# Design review: a minibinder for a Dothideomycetidae SRPBCC family protein

Target, an SRPBCC family protein from Dothideomycetidae: MVHIHTQTEIAASPEKVREIFLDFAKLSEWHKTVFKEIHYAPGKTSPDVGDKLKVIGEGMTFEPIVVENSAQKFAWIGSLPYIFTGVHAYHFRHSQENPGNTTFVQEENFSGLLSFLMWTSMGSRTKAGFEKINADLKARAESS

Starting binder: SLSDLSPEEQVELMKSVARALRELAAKRAREEDGDPDDIEQILNSARFAEMMVTSLREQIAANQ

Predicted complex (target, then binder):
Amino acid sequence: MVHIHTQTEIAASPEKVREIFLDFAKLSEWHKTVFKEIHYAPGKTSPDVGDKLKVIGEGMTFEPIVVENSAQKFAWIGSLPYIFTGVHAYHFRHSQENPGNTTFVQEENFSGLLSFLMWTSMGSRTKAGFEKINADLKARAESS
Amino acid sequence: SLSDLSPEEQVELMKSVARALRELAAKRAREEDGDPDDIEQILNSARFAEMMVTSLREQIAANQ
């Protein structure tokens, strides 16, 4: 099992940060690299539990399934057969350090036959991608 | 364990995985009841393994 964890403090409420993140139609206004586009399930305008999303990233497209969507957590599960299964969670936590603000956490757990090799070959790039999303989301939430 | 492989051995293993996955996809495509969505997922896995090869080769070259 491989675990990746990043976090950042965002000077905006968890509700605001969550609204910005889940409004995939506006994703390209604040983030253009790791995720090019995220599409809701056909006919949908929100990412509900059980929905299969289409995520167009750099060099890859994948179709994760939403497993949680609550006030403080959004998570999806995706897999590449014979390589890994990954659960990616986005947390919109109330900041203990700065009341009223958000501690935004990204974490992902990879399991499966070759998850270790995915980590050794792609792990630092993956974590840097999470940190780019963190920075871009912070900039967007704090400027609006 | 896989953690004991050198970077070069990891490259060769991942190349073998990518080849095996492309052969599996081709086999499924020849089957009368082959599901195109399953075949595409196998091909996605092959493409990812190839990306892992490229990334590791870049790391090896950078350390020389």

All structures and effects described here are computed predictions, with no laboratory measurement behind them.

## Serine 3 to alanine, glutamine 10 to tyrosine, serine 55 to glycine

The starting binder is the first template, the best design so far. Its loop residue Ser3 touches target Phe116, Gln10 in helix 1 touches target Leu117 and hydrogen-bonds to Thr120, and Ser55 in helix 2 bonds to target Ser121's backbone.

The sequence containing these mutations is predicted to bind more loosely. Ala3 and Tyr10 keep the packing, but both hydrogen bonds disappear, as does one from binder Gln59 to target Ser121. A slacker hold on this target helix may be the cause.

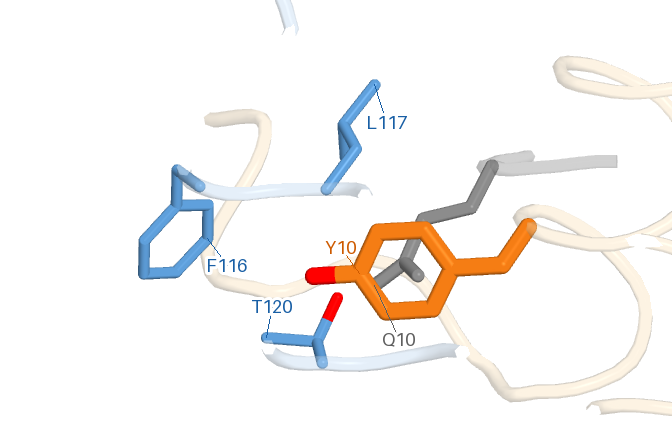
Glutamine 10 to tyrosine, old side chain gray and new orange, with target Phe116, Leu117 and Thr120 in blue. The close-ups each come from a single predicted structure, whose polar contacts are dashed; some don't hold up in repeat predictions, and the text doesn't count them.

## Serine 3 to asparagine, leucine 13 to isoleucine, alanine 49 to aspartate, glutamate 58 to asparagine

Binder Ser3 and Leu13 rest on target Phe116 and Leu117, respectively. In helix 2, Ala49 grazes target Ile83 and Glu58 forms a salt bridge with target Arg125.

This variant is modelled as a far weaker binder, with no reliable placement. Putting a charge beside nonpolar Ile83 and removing the salt bridge are both plausible causes.

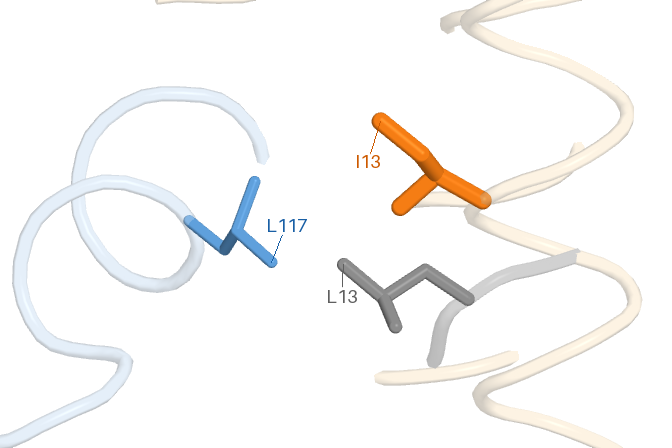
Leucine 13 to isoleucine, overlaid on the template's pose beside target Leu117.

## Isoleucine 42 to lysine, asparagine 44 to aspartate, glutamate 58 to arginine

In helix 2, Ile42 brushes target Tyr82, Asn44 skims target Met60, Thr61 and Leu80, and Glu58 pairs with target Arg125.

The predicted effect on binding is strongly unfavorable. No trustworthy complex emerges, but an arginine facing Arg125 would probably turn attraction into repulsion.

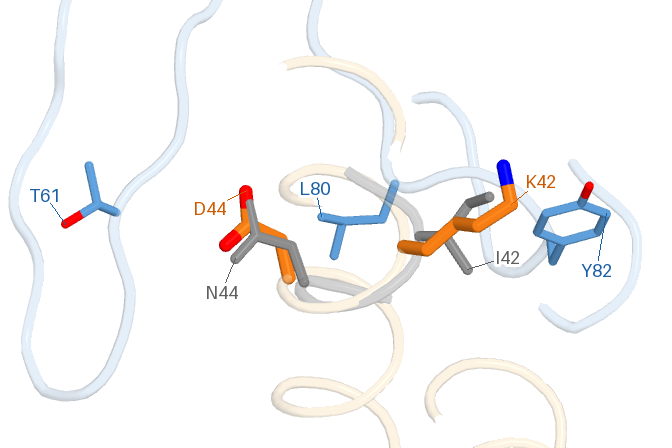
Asparagine 44 to aspartate and isoleucine 42 to lysine, with target Thr61, Leu80 and Tyr82.

## Serine 3 to alanine, glutamine 10 to arginine, leucine 56 to tyrosine

Binder Ser3 meets target Phe116, Gln10 meets target Leu117 and Thr120, and Leu56, late in helix 2, lies against target Ser121.

This sequence is predicted to bind more tightly and becomes the template. Tyr56 covers target Leu117, Thr120 and Ser121, hydrogen-bonding to Thr120 and the Leu117 backbone. Ala3 and Arg10 only preserve existing packing, so the broad ring is the likeliest contributor, although binder Leu13 and Met14 ease off target Leu117.

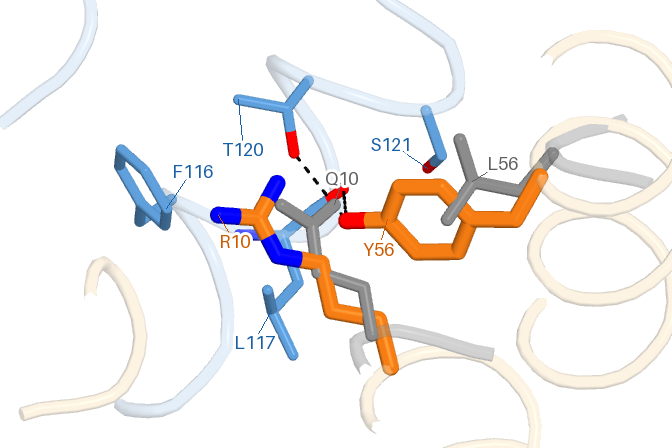
Leucine 56 to tyrosine and glutamine 10 to arginine, with target Phe116, Leu117, Thr120 and Ser121.

## Methionine 14 to leucine, valine 17 to tyrosine, serine 55 to glycine

Met14 and Val17 in helix 1 both contact target Leu114, while binder Ser55 contacts target Ser121.

The variant is modelled as neither stronger nor weaker, and is not kept. Tyr17 bonds to target Tyr82's backbone and touches Tyr82, Ile83, Leu113 and Leu114. Leu14 shifts to target Leu117, and Gly55 nearly leaves Ser121. Gains and losses may cancel.

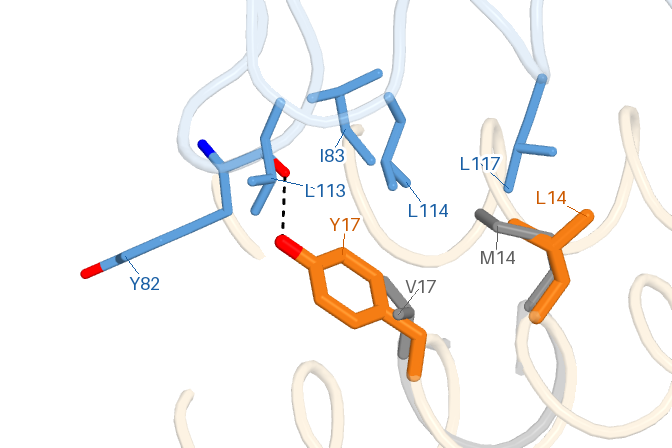
Valine 17 to tyrosine and methionine 14 to leucine, with target Tyr82, Ile83, Leu114 and Leu117.

## Arginine 28 to tryptophan, asparagine 44 to threonine, methionine 51 to phenylalanine

Arg28 in helix 1 has no lasting target partner. In helix 2, Asn44 bonds to target Thr61's backbone and Met51 leans on target Met60.

The computed effect is strongly unfavorable, and the binding geometry is uncertain. Threonine may miss the backbone bond, or a rigid ring may fit Met60 less well than flexible methionine.

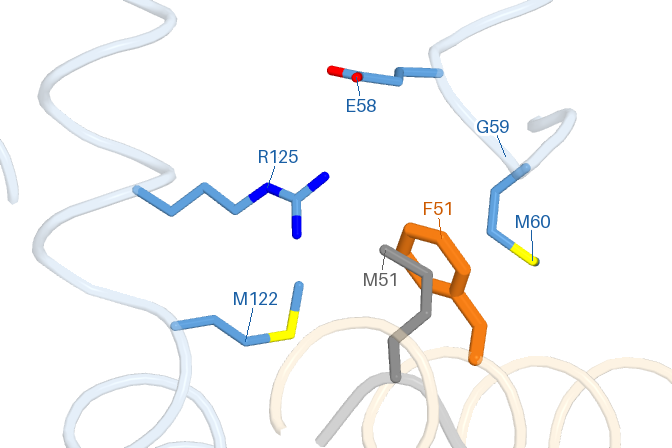
Methionine 51 to phenylalanine, with target Gly59, Met60, Met122 and Arg125.

## Leucine 2 to asparagine, methionine 51 to phenylalanine, tyrosine 56 to tryptophan

Leu2 in the binder's opening loop touches target Leu117, Met51 touches target Met60, and Tyr56 spans target Leu117, Thr120 and Ser121.

The resulting sequence is expected to bind more loosely. Asn2 disengages, Phe51 moves to target Gly59, and Trp56 trades tyrosine's hydrogen bonds for one to Ser121. Binder Phe48 and Met52 also shed contacts, suggesting a less snug nonpolar core.

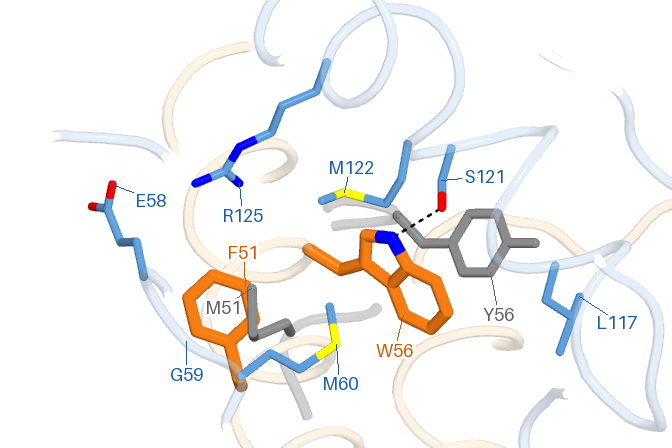
Tyrosine 56 to tryptophan and methionine 51 to phenylalanine, with target Gly59, Met60, Leu117 and Ser121.

## Leucine 13 to phenylalanine, valine 17 to tyrosine, arginine 47 to lysine

Binder Leu13 scarcely reaches target Leu117, Val17 sits on target Leu114, and Arg47 in helix 2 grazes target Gly59.

This variant is the stronger binder in prediction and becomes the template. Phe13 reaches Leu117, Lys47 lies along target Met60, and Tyr17 bonds to target Tyr82's backbone while touching Ile83 and Leu114. Larger rings probably fill space along helix 1. Tyr17 brought no net gain earlier, so its companions appear to matter.

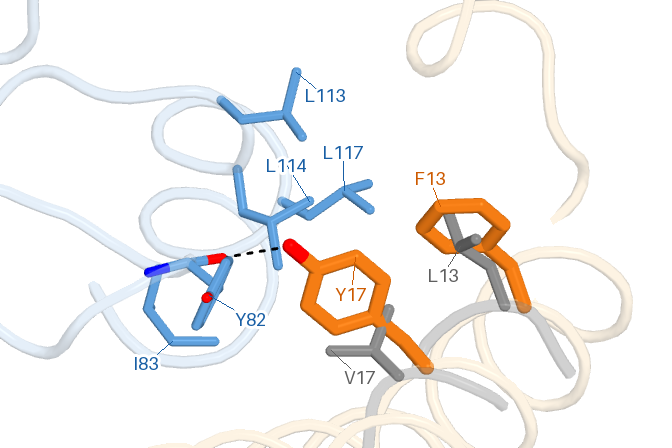
Valine 17 to tyrosine and leucine 13 to phenylalanine, with target Tyr82, Ile83, Leu114 and Leu117.

## Phenylalanine 13 to leucine, tyrosine 17 to methionine, alanine 49 to leucine, tyrosine 56 to lysine

Binder Phe13 and Tyr56 share target Leu117, Tyr17 holds target Tyr82, Ile83 and Leu114, and Ala49 just reaches Ile83.

The predicted effect is highly unfavorable. Leu13 loses contact, Met17 retains only Leu114, and Lys56 only target Ser121. Leu49 now presses on Ile83, apparently too little to replace three rings and the tyrosines' hydrogen bonds.

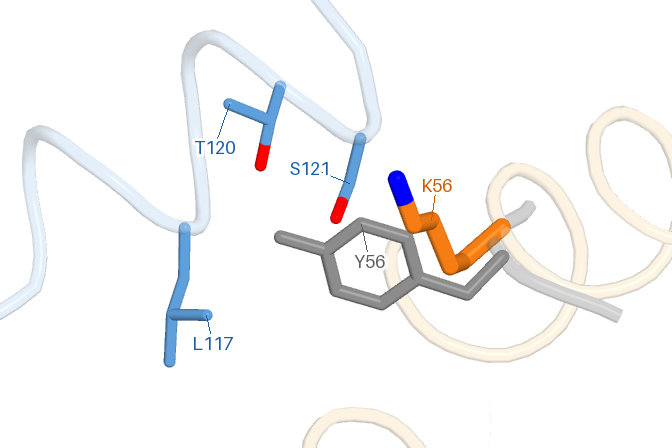
Tyrosine 56 to lysine, with target Leu117, Thr120 and Ser121.

## Alanine 3 to glutamine, tyrosine 17 to isoleucine, glutamine 41 to methionine, serine 45 to valine

Binder Ala3 touches target Phe116 and Gln41 touches target Pro81. Tyr17 and Ser45 hydrogen-bond to the target loop's backbone at Tyr82 and Pro81, respectively.

This sequence is predicted to bind far more loosely and cannot be placed with confidence. Neither isoleucine nor valine has a hydroxyl, so both bonds to that loop are presumably lost.

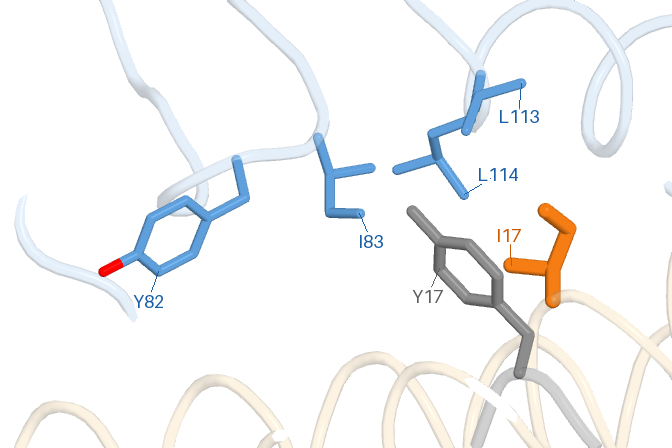
Tyrosine 17 to isoleucine, with target Tyr82, Ile83, Leu113 and Leu114.

## Glycine 34 to alanine, glutamate 40 to glutamine, threonine 54 to glutamate, tyrosine 56 to phenylalanine

Gly34 in the binder's connecting loop and Glu40 and Thr54 in helix 2 make no persistent target contact. Tyr56 hydrogen-bonds to target Leu117 and Thr120.

The variant is computed to bind about as well as the template, which stays. Phe56 covers target Leu117, Thr120 and Ser121 without hydrogen bonds, and the other three remain off the interface. The ring therefore seems to matter more here than the hydroxyl.

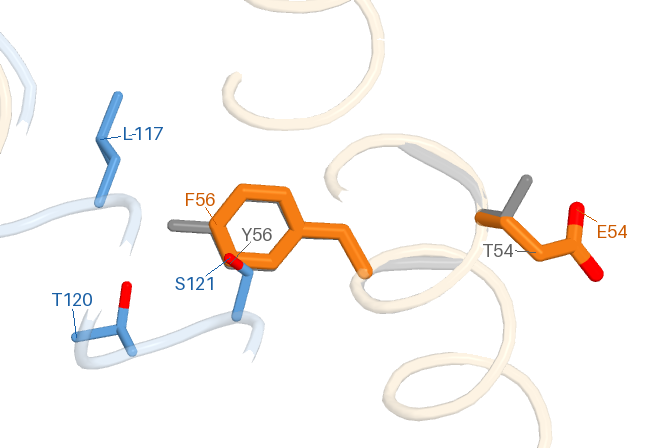
Tyrosine 56 to phenylalanine and threonine 54 to glutamate, with target Leu117, Thr120 and Ser121.

## Phenylalanine 13 to tyrosine, asparagine 44 to proline, lysine 47 to arginine

Binder Phe13 contacts target Leu117, while Lys47 rests on target Met60 and Asn44 only brushes it.

The modelled effect is unfavorable. Tyr13 keeps Leu117, but Arg47 leaves Met60 and binder Ser45 stops packing against target Ile83. Proline lacks a backbone amide hydrogen and may distort helix 2.

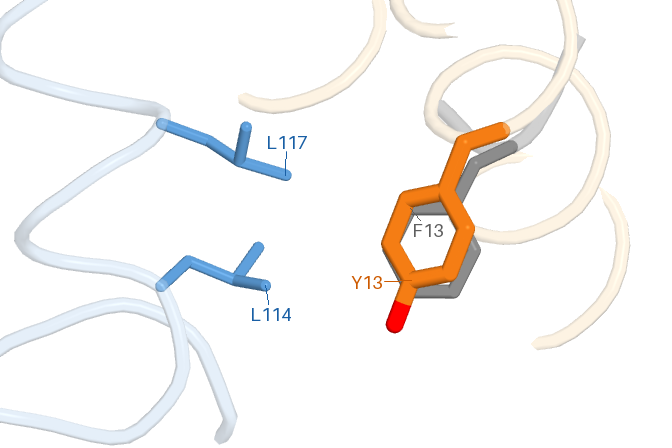
Phenylalanine 13 to tyrosine, with target Leu114 and Leu117.

## Tyrosine 17 to phenylalanine, arginine 28 to glutamine, alanine 49 to arginine

Binder Tyr17 bonds to target Tyr82's backbone, while Arg28 and Ala49 lightly touch target Tyr82 and Ile83, respectively.

The sequence is predicted to bind much more loosely, with no dependable structure. The missing hydroxyl could be responsible, as could a bulky charge beside Ile83.

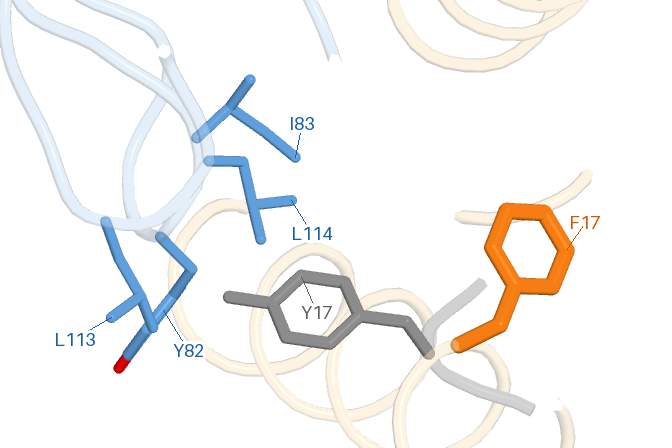
Tyrosine 17 to phenylalanine, overlaid on the template's pose with target Tyr82, Ile83, Leu113 and Leu114.

## Methionine 14 to leucine, aspartate 37 to histidine, glutamate 40 to glutamine, serine 55 to glycine

Binder Met14 spans target Leu114 and Leu117, and Ser55 bonds to target Ser121's backbone. Asp37 and Glu40, early in helix 2, have no stable partners.

This variant is modelled as the stronger binder and becomes the template. His37 hydrogen-bonds to target Glu63, Leu14 keeps Leu117, and binder Met52 gains target Ile83 and Leu114, though Gly55 gives up serine's bond. The three mutations other than His37 appeared in neutral variants, which suggests, without proving, that replacing the acid near Glu63 helps.

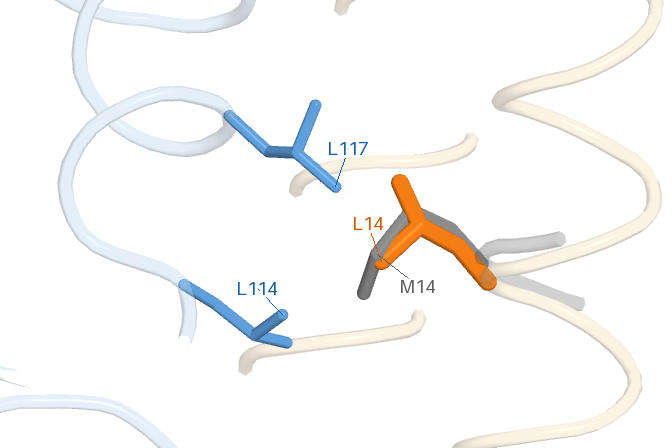
Methionine 14 to leucine, with target Leu114 and Leu117.

## Serine 45 to proline, phenylalanine 48 to tryptophan, glutamine 59 to leucine

Phe48, midway along helix 2, nests among target Met60, Leu80, Ile83, Phe84, Met118 and Met122. Binder Ser45 and Gln59 bond to the target backbone at Pro81 and Thr120, respectively.

The predicted effect is strongly unfavorable. Trp48 retains only Met60, Leu80 and Met118. Both backbone bonds vanish, along with binder Tyr17's. Tryptophan may be too large for the pocket, though proline within the helix could also contribute.

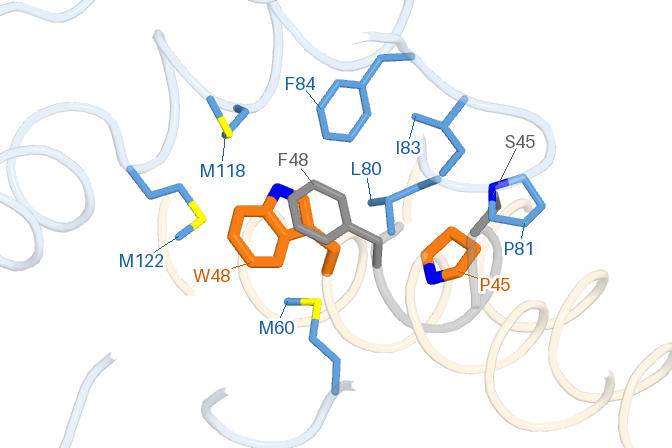
Phenylalanine 48 to tryptophan and serine 45 to proline, with target Met60, Leu80, Pro81, Ile83 and Met118.

## Leucine 14 to valine, glutamine 41 to arginine, serine 45 to tyrosine

Binder Leu14 touches target Leu117 and Gln41 touches target Pro81. Ser45 bonds to Pro81's backbone beside target Ile83.

This sequence is expected to bind far more loosely, and its position is unresolved. Every variant replacing Ser45 fares badly, suggesting that this spot suits a small hydrogen-bond donor, although none changes it alone.

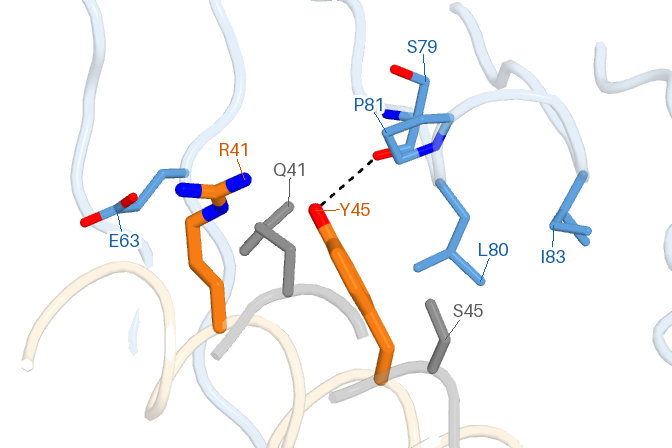
Serine 45 to tyrosine and glutamine 41 to arginine, with target Glu63, Leu80, Pro81 and Ile83.

## Arginine 10 to glutamine, histidine 37 to glutamate, tyrosine 56 to lysine

Binder Arg10 lies on target Leu117, His37 bonds to target Glu63, and Tyr56 engages target Leu117, Thr120 and Ser121.

The variant is the weaker binder in prediction. Gln10 keeps Leu117, and Glu37 forms a salt bridge with target Lys52 but sits near the like-charged Glu63. Lys56 loses the Leu117 bond, and binder Glu58 parts from target Arg125. Repulsion and the missing ring probably outweigh the new pairing.

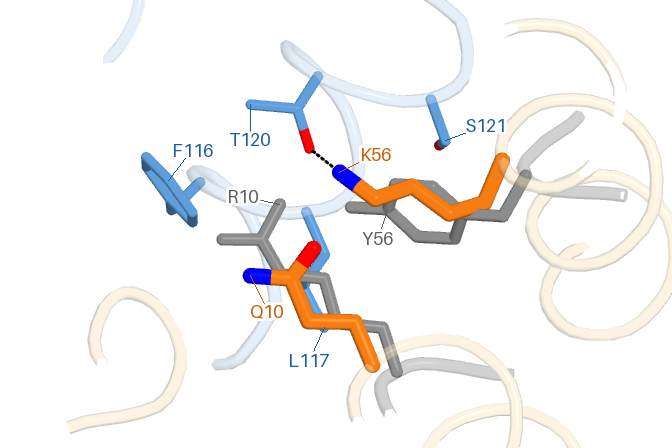
Tyrosine 56 to lysine and arginine 10 to glutamine, with target Phe116, Leu117, Thr120 and Ser121.

## Tyrosine 17 to arginine, lysine 47 to glutamate, phenylalanine 48 to tryptophan

Binder Tyr17 grips target Tyr82, Ile83 and Leu114, Lys47 bonds to target Gly59's backbone and touches Met60, and Phe48 fills the nonpolar pocket.

The computed effect is highly unfavorable. Arg17 and Glu47 make only glancing contact, while Trp48 loses target Ile83, Met118 and Met122. Tryptophan again seems to fit poorly, but all three sites deteriorate together.

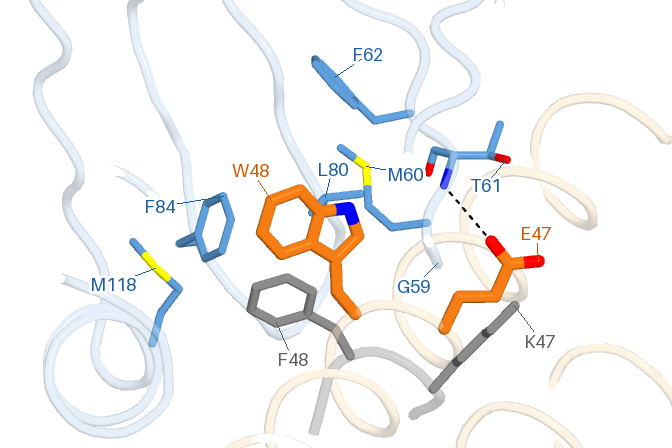
Phenylalanine 48 to tryptophan and lysine 47 to glutamate, with target Gly59, Met60, Leu80, Phe84 and Met118.

## Alanine 3 to arginine, phenylalanine 13 to methionine, tyrosine 56 to glutamate

Binder Ala3 and Phe13 touch target Phe116 and Leu117, respectively, and Tyr56 bonds to target Leu117 and Thr120.

The sequence is predicted to bind more loosely. Arg3 keeps Phe116 and Glu56 still holds target Thr120 and Ser121, but the Leu117 bond is gone and Met13 hardly reaches that residue. Poorer coverage of Leu117 is a likely reason.

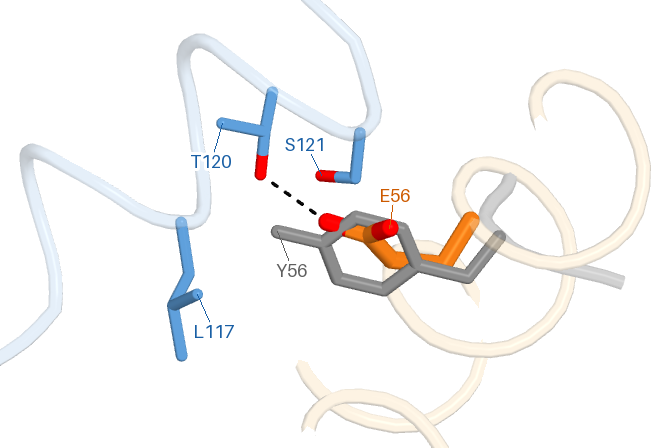
Tyrosine 56 to glutamate, with target Leu117, Thr120 and Ser121.

## The mutations carried forward

The best design carries Ala3, Arg10, Phe13, Leu14, Tyr17, His37, Gln40, Lys47, Gly55 and Tyr56. It is predicted to bind far better than the starting binder, with a confidently modelled interface.

Final binder: SLADLSPEERVEFLKSYARALRELAAKRAREEDGDPHDIQQILNSAKFAEMMVTGYREQIAANQ

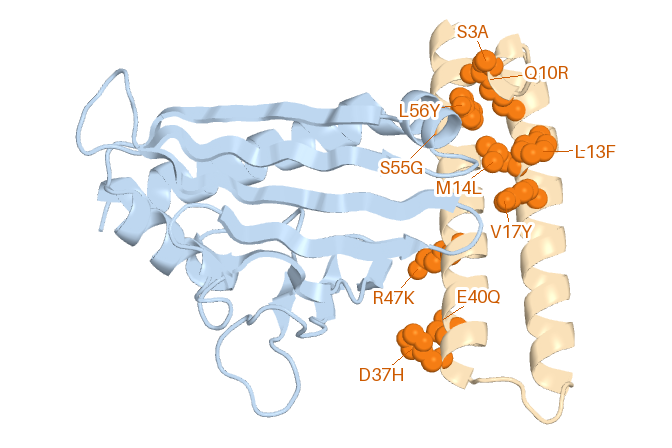
The final complex, with the target pale blue, the binder pale orange and the side chains changed from the start as orange spheres.

## What this target wants from a binder

The predictions favor a nonpolar core on helix 2, with Phe48 in the pocket lined by target Met60, Leu80, Ile83, Phe84, Met118 and Met122, supported by binder Met51 and Met52. Around it they favor aromatic rings: phenylalanine at 13 against target Leu117, tyrosine at 17 against target Tyr82, Ile83 and Leu114, and tyrosine or phenylalanine at 56 over target Thr120 and Ser121.

The preferred polar contacts run from binder Ser45 and Tyr17 to the target backbone at Pro81 and Tyr82. At the edges, the favored design sets His37 by target Glu63, Lys47 by target Gly59 and Met60, and Glu58 by target Arg125.

The predictions disfavor binder variants with tryptophan at 48, a charge at 49 or 56, proline within helix 2, or replacement of Tyr17, Ser45 or Glu58. Because the mutations always come in groups, each single-position preference remains an inference.